A binder at this site has to cover a helical surface where greasy leucine and valine side chains lie among serines, a histidine and charged arginines, with loops at either edge. Burying the greasy parts costs the polar ones their water, so those need partners in return. The target is an excisionase family DNA binding protein from Burkholderiaceae, and the binder is an antibody Fv. Every structure here is a model, and every effect on binding comes from computation rather than experiment.

Target sequence: MTVEEAAKYLFVSRSHIRVLLASGTLLEVLPGNPLGEVEVEVASVQAYRERLDAARRAWLDAQTEDNDPVRSQVLRRPPPDDS

Starting Fv: VH: DVHLQESGPGLVKPSQSLSLTCYVTGYSITSDYILTWIRQFPGNKLEWMGYIEFFGVTSYNPSLKNRISITRDTSKNQFFLKLNSVTAEDTASYYCAALGDDDGILEDYWGQGTTLTVSS VL: QIVLTQSPAIMSASPGEKVTLTCSASSTIKNNNIYWYQQKPGSSPKLWIYSAFKLASGVPARFSGSGSGTSYSLTISSLEAEDGASYFCHQNNNDLWTFGGGTKLEIK

Backbone model:
Amino acid sequence: MTVEEAAKYLFVSRSHIRVLLASGTLLEVLPGNPLGEVEVEVASVQAYRERLDAARRAWLDAQTEDNDPVRSQVLRRPPPDDS
Amino acid sequence: DVHLQESGPGLVKPSQSLSLTCYVTGYSITSDYILTWIRQFPGNKLEWMGYIEFFGVTSYNPSLKNRISITRDTSKNQFFLKLNSVTAEDTASYYCAALGDDDGILEDYWGQGTTLTVSS
Amino acid sequence: QIVLTQSPAIMSASPGEKVTLTCSASSTIKNNNIYWYQQKPGSSPKLWIYSAFKLASGVPARFSGSGSGTSYSLTISSLEAEDGASYFCHQNNNDLWTFGGGTKLEIK
């Protein structure tokens, strides 16, 4: 998939996708075209999506134990840090 | 300007826990940067410890996985390293760093590093 | 685990010389996953080359990266005194980030 398609699939900016590629979290399809757009390996995008969904679910379970309705509205964004 | 600065105890006894804070100014840690801890041993060998990315997803070096925790406080714009059960082999300079993208060009920012000594 | 080997550990060269630093991997690495860091004494490392070939922000054009598979290089086309530093290769495959042992480049 393209960087644009990965960004849409994950609901993030293209800049986020480039940083995830730089960290090795997402993998580029090679060989690349120097004049073409970067392609992202679909399997790496799906694996990251599963990690993200698991993190959000764990955060949601902790919030559900607290039974705070206001905190439920935060689930439209990434969970906050517990630090 | 983006600036990172490590803060920690300098000296820790064996078997105790190491706790470090990275203070970040000039950008929000909830933006599109990956926040990383890297250490450098005597003799200059570098070791990646782990990172926390902008959604709070963590990744850790498997050699540290049972001892390490990386967390953040987005309201204070800070992120943290905790390393349990330290030994003399954990004596190193500890760096926090941020990796990001500026219009398709990768950029990094590093703290100046803080030396941690584990005294046996 | 991918092991990155940089040899020699110390290299000396004079201003104006072409210098090539090497990084060998224990197994094949995708080019996007090879990075180079420069570190001057008393300073933190700084990203120098990313995705094997691309210069990081502020890196002089005399630097270039090359390689594929298990063999990668950083080249300085005409050495300048300010280039004296330690250079580390780094890989960030999906499993583990690892660094090479570094090459210290000394200016004669």

Numbering runs sequentially along each chain, not by an antibody scheme. Binder residues are marked VH or VL, and unmarked residues belong to the target. Each step is compared with the parent sequence, the best design up to that point.

Step 1 changes VH aspartate 101 to glutamine. This CDR-H3 aspartate hydrogen-bonds to Ser15 and forms a salt bridge with Arg18. How does the variant fare against the parent sequence?

Prediction: It fares about equally and is not kept. Glutamine retains the Ser15 bond and meets Val19, which may offset the lost salt bridge.

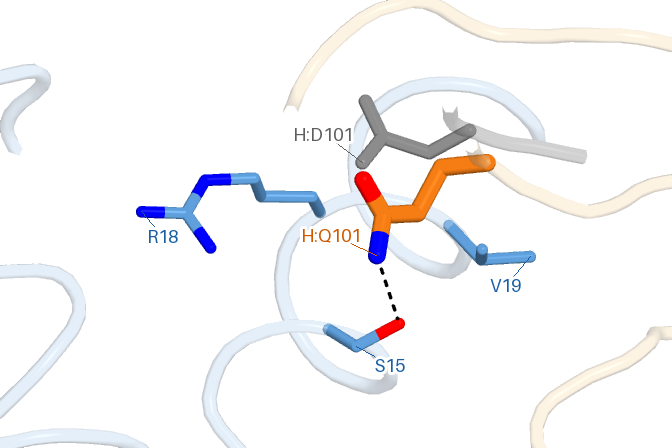
VH aspartate 101 to glutamine beside Ser15, Arg18 and Val19, with the old side chain gray, the new one orange and target residues blue. Here and below, any dashes link polar atoms that lie close in one sampled model; the text counts only contacts that most of the models share.

Step 2 changes VH glutamate 53 to arginine. The glutamate, in CDR-H2, rests against Tyr48 and hydrogen-bonds to it. Is binding preserved?

Prediction: No, it is greatly reduced, and no reliable pose emerges. A long, positive side chain probably cannot replace an acid that accepts a bond from the tyrosine hydroxyl.

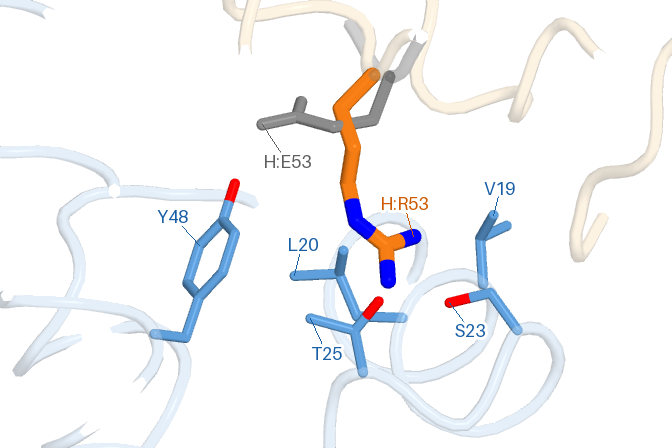
VH glutamate 53 to arginine, overlaid on the parent's pose near Leu20, Ser23 and Tyr48.

Step 3 changes VH phenylalanine 54 to tyrosine. Its CDR-H2 ring lies against His16, Val19 and Leu20. What would you expect?

Prediction: Expect roughly unchanged binding, so the parent sequence stays. Tyrosine only grazes His16 and Pro79, while VH Asp32 gains a hydrogen bond to Ser13. The original ring's packing seems replaceable.

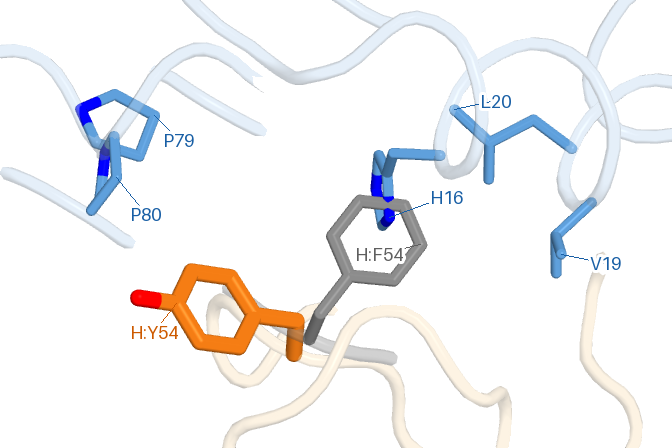
VH phenylalanine 54 to tyrosine, with His16, Val19, Leu20 and Pro79.

Step 4 changes VH glutamate 53 to aspartate and VH phenylalanine 55 to tyrosine. The glutamate bonds to Tyr48, and the phenylalanine contacts Val12 and Leu52. How does this pair fare?

Prediction: It fares better and becomes the parent sequence. VH Asp53 keeps the Tyr48 bond, and VH Tyr55 keeps the hydrophobic contacts while adding packing and a hydrogen bond with His16. Elsewhere, VH Ser31 bonds to His16 and VL Asn94 meets Leu27. A ring with a polar tip plausibly suits this mixed patch, but neither mutation is tested alone.

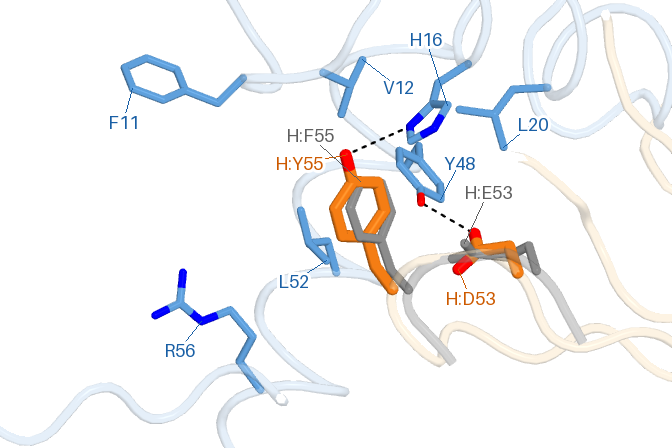
VH glutamate 53 to aspartate and phenylalanine 55 to tyrosine, with Val12, His16, Tyr48 and Leu52.

Step 5 changes VH isoleucine 34 to glycine and VH tyrosine 55 to valine. The CDR-H1 isoleucine sits on Val19, and the tyrosine spans Val12, His16 and Leu52. Does binding hold up?

Prediction: No, it falls sharply. Glycine makes no lasting contact, and valine reaches only Leu52. Shrinking both side chains likely leaves hydrophobic surface uncovered, though their shares of the loss are unknown.

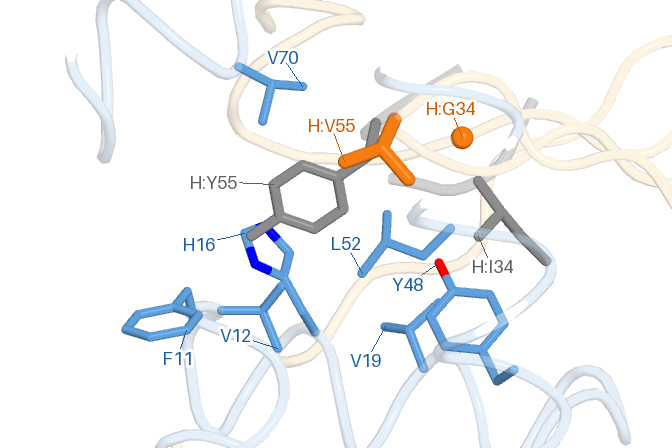
VH isoleucine 34 to glycine and tyrosine 55 to valine, with Val12, His16, Val19 and Leu52.

Step 6 changes VH tyrosine 51 to aspartate. This CDR-H2 tyrosine touches Ser23 and hydrogen-bonds to Thr25. What should happen to binding?

Prediction: Expect about the same binding, and no change of parent. Aspartate has no stable hold on the target, but VH Ser59 gains a bond to Arg51. The tyrosine's contacts appear dispensable.

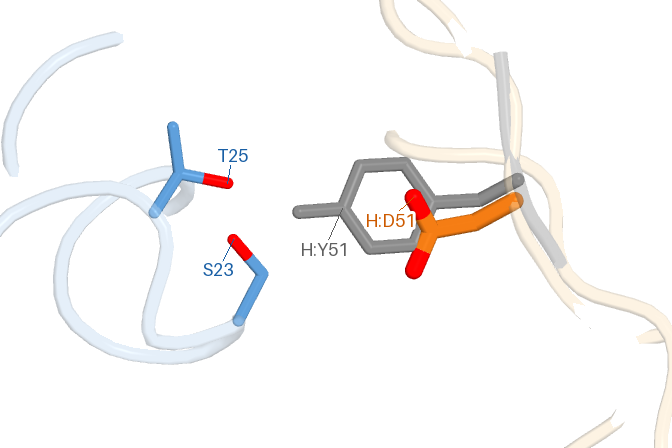
VH tyrosine 51 to aspartate, near Ser23 and Thr25.

Step 7 changes VH aspartate 53 to alanine and VH aspartate 101 to threonine. The first bonds to Tyr48, and the second engages Ser15 and Arg18. How does the variant compare?

Prediction: It fares far worse, with no trustworthy pose. Since VH position 101 tolerated glutamine, suspicion falls on losing the acid at VH 53, but threonine may also contribute.

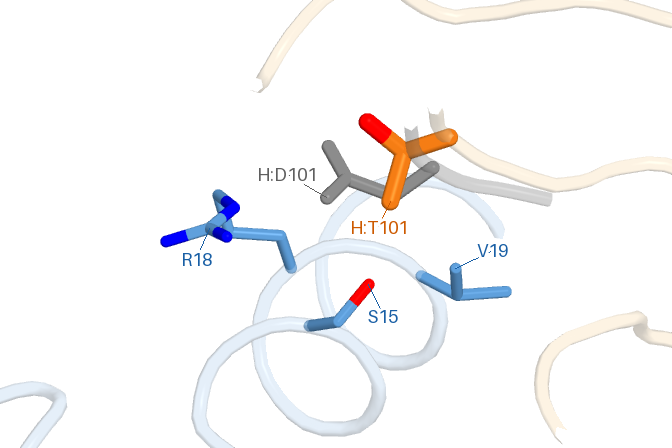
VH aspartate 101 to threonine, overlaid on the parent's pose by Ser15, Arg18 and Val19.

Step 8 changes VH glycine 100 to leucine. The glycine, in CDR-H3, only brushes Val19. Is binding maintained?

Prediction: Yes, it is essentially preserved, and the mutation is not adopted. Leucine also just skims Val19, so its added bulk apparently finds little to bury.

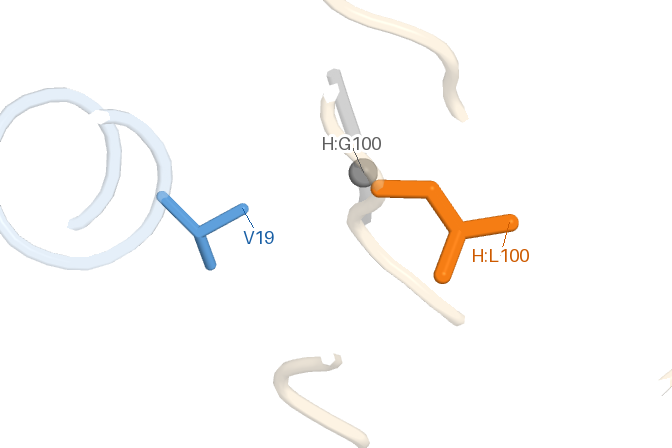
VH glycine 100 to leucine, beside Val19.

Step 9 changes VH isoleucine 34 to proline, at the residue that covers Val19. What would you expect of this variant?

Prediction: Expect much weaker binding, with no dependable pose. Proline restricts the backbone and lacks an amide hydrogen, so it may distort CDR-H1 as well as give up the isoleucine's packing.

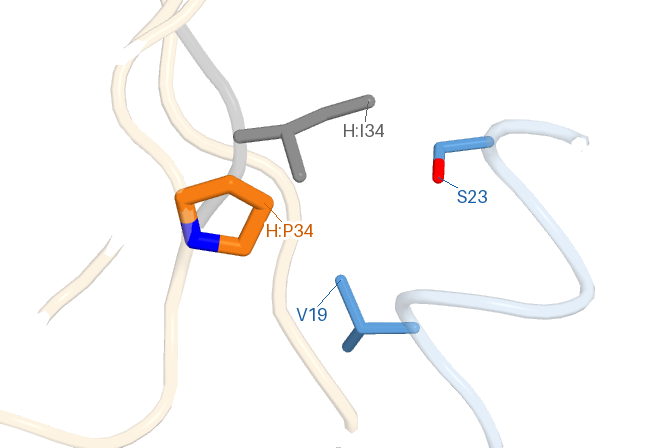
VH isoleucine 34 to proline, with Val19 and Ser23.

Step 10 changes VH threonine 30 to asparagine. This CDR-H1 threonine has no persistent contact with the target. How does the mutation fare?

Prediction: It fares about equally and is set aside. Asparagine finds no partner either, as might be expected of a small polar swap at the rim.

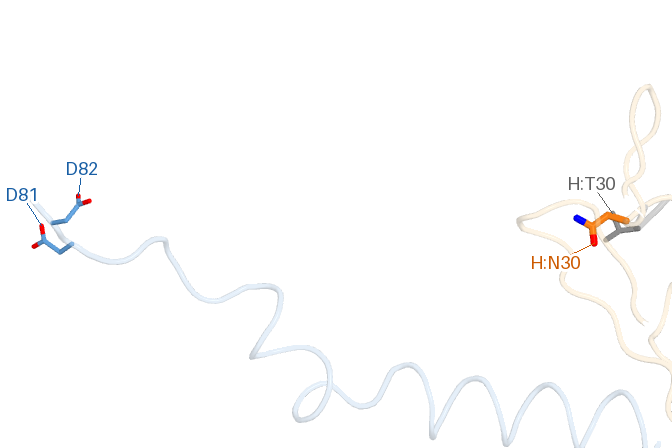
VH threonine 30 to asparagine, near Asp81 and Asp82.

Step 11 changes VH leucine 99 to phenylalanine and VL asparagine 92 to tyrosine. The CDR-H3 leucine grazes Val19 and Ala22, while the CDR-L3 asparagine bonds to the Ala22 backbone and touches Ser23. Is binding preserved?

Prediction: No, it is reduced. The pose shifts, and VL Tyr92 lies against Ser23 and Gly24 without the backbone bond, while VH Phe99 only skims Val19. Either ring could be crowding the end of this helix.

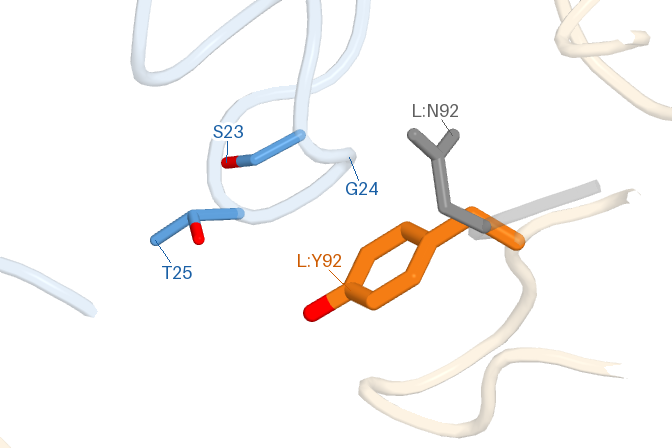
VL asparagine 92 to tyrosine by Ser23, Gly24 and Thr25, with the old binder overlaid on the new pose.

Step 12 changes VH tyrosine 51 to histidine and VH valine 57 to glycine. The tyrosine contacts Ser23 and Thr25, and the CDR-H2 valine rests on Tyr48 and Arg51. What effect would you expect?

Prediction: Expect far weaker binding. Histidine makes only glancing contact, glycine makes nothing lasting, and the VH Thr58 backbone loses its bond to Arg51. Given the tolerance of VH 51 in step 6, removing the valine is the likelier cause, though it is not isolated.

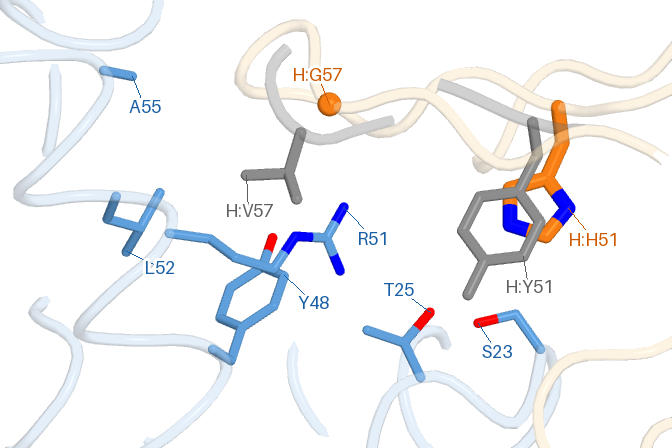
VH tyrosine 51 to histidine and valine 57 to glycine, with Ser23, Thr25, Tyr48 and Arg51.

Step 13 changes VH tyrosine 51 to phenylalanine and VL tyrosine 35 to valine. The first hydrogen-bonds to Thr25, and the second, in CDR-L1, to the Ala22 backbone. How does this variant fare?

Prediction: It fares about the same, so the parent sequence stands. Both bonds go, although VH Phe51 still touches Ser23. New bonds from VH Ser59 to Arg51 and from VL Asn31 to the Glu28 backbone may compensate.

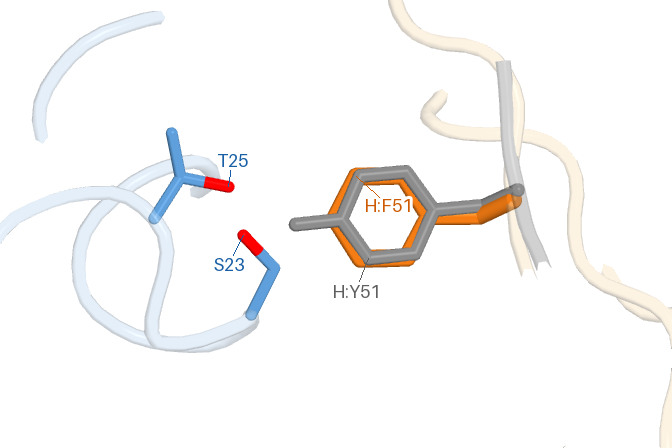
VH tyrosine 51 to phenylalanine, near Ser23 and Thr25.

Step 14 changes VH glycine 56 to valine and VH glycine 104 to tyrosine. These CDR-H2 and CDR-H3 glycines lightly touch Ala55 and Arg18, respectively. Is binding retained?

Prediction: No, it drops steeply, and the pose is uncertain. Glycine allows tight turns and close approach, so either replacement might strain its loop or collide with the target.

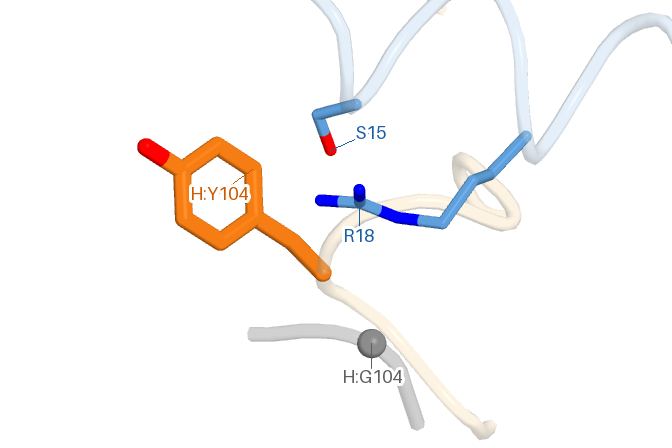
VH glycine 104 to tyrosine, overlaid on the parent's pose near Ser15 and Arg18.

Step 15 changes VL aspartate 95 to asparagine. This CDR-L3 aspartate bonds to the Gly24 backbone and to Thr25, and forms a salt bridge with Arg51. What would you expect?

Prediction: Expect weaker binding. Asparagine still bonds to Thr25 but loses the Gly24 and Arg51 interactions. Because the two side chains are so alike in shape, the negative charge is probably what matters.

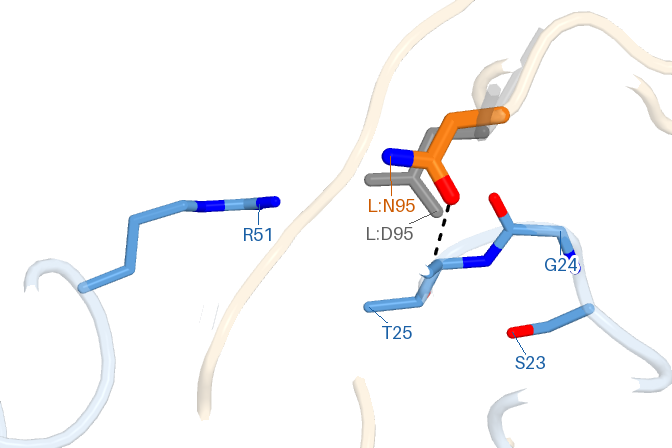
VL aspartate 95 to asparagine, with Gly24, Thr25 and Arg51.

Step 16 changes VH phenylalanine 54 to arginine, replacing the ring that contacts His16, Val19 and Leu20. How does it fare against the parent sequence?

Prediction: It fares better and is carried forward. Arginine only brushes His16, while VH Asp32 gains contacts with Ser13 and Ser15, and VH Tyr55 loses its His16 bond. These contacts do not explain the gain, since step 3 rearranges similarly without benefit. Attraction to the target's acidic tail is one possibility.

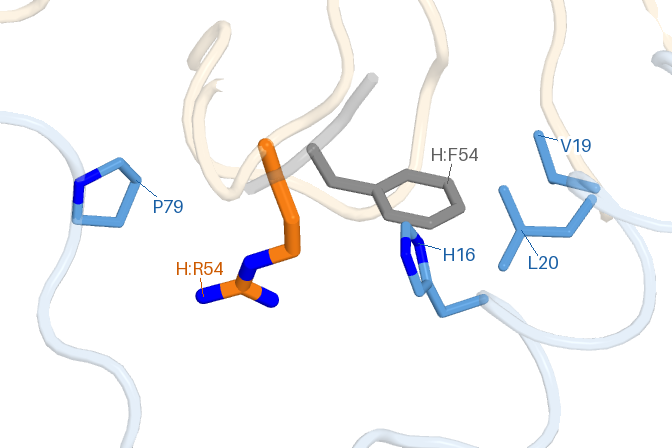
VH phenylalanine 54 to arginine, with His16, Val19, Leu20 and Pro79.

Step 17 changes VH tyrosine 33 to valine and VL asparagine 93 to tyrosine. The CDR-H1 tyrosine has no lasting target contact, and the CDR-L3 asparagine just reaches Leu27. Is binding preserved?

Prediction: It is preserved and improved, and both mutations are kept. VL Tyr93 settles against Leu27, VH Val33 grazes Val19, and VH Thr30 and VH Arg72 engage Asp82. Covering the leucine with a ring plausibly helps, but the credit belongs to the pair.

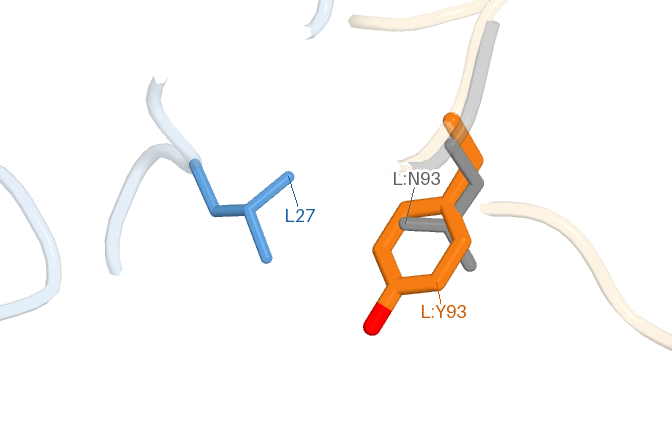
VL asparagine 93 to tyrosine, beside Leu27.

This last variant is the best overall, with a confidently modelled interface and predicted binding far better than at the start. It carries VH Val33, Asp53, Arg54 and Tyr55, together with VL Tyr93.

Final Fv: VH: DVHLQESGPGLVKPSQSLSLTCYVTGYSITSDVILTWIRQFPGNKLEWMGYIDRYGVTSYNPSLKNRISITRDTSKNQFFLKLNSVTAEDTASYYCAALGDDDGILEDYWGQGTTLTVSS VL: QIVLTQSPAIMSASPGEKVTLTCSASSTIKNNNIYWYQQKPGSSPKLWIYSAFKLASGVPARFSGSGSGTSYSLTISSLEAEDGASYFCHQNYNDLWTFGGGTKLEIK

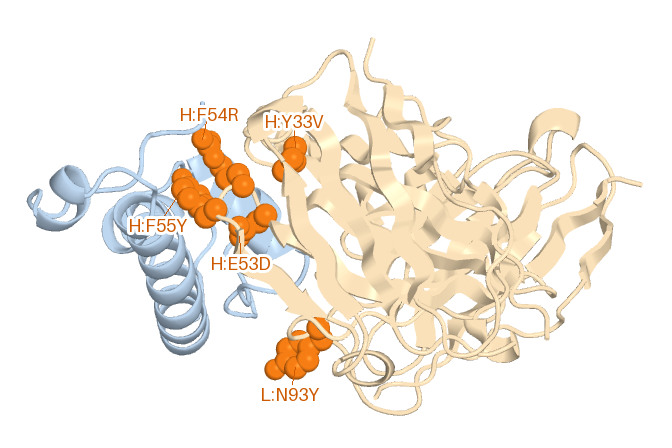
The whole final complex, with the target pale blue, the binder pale orange and the side chains that differ from the start as orange spheres.

The predictions favor a binder that covers the target's hydrophobic patches: isoleucine at VH 34 on Val19, tyrosine at VH 55 across Val12, His16 and Leu52, valine at VH 57 against Tyr48 and Arg51, and tyrosine at VL 93 on Leu27. Much of that evidence comes from paired mutations. Around these, they favor an acid at VH 53 for Tyr48, aspartate at VL 95 for Arg51, a Ser15 bonding partner at VH 101, and arginine at VH 54, which finally lies against Asp82. VH positions 30, 51 and 100 appear more forgiving.

The changes to avoid, by the same predictions, are arginine at VH 53, proline at VH 34 and loss of the charge at VL 95. Trimming the hydrophobic side chains to glycine also looks risky, as does adding bulk at VH 56 and 104 together, or at VH 99 and VL 92 together.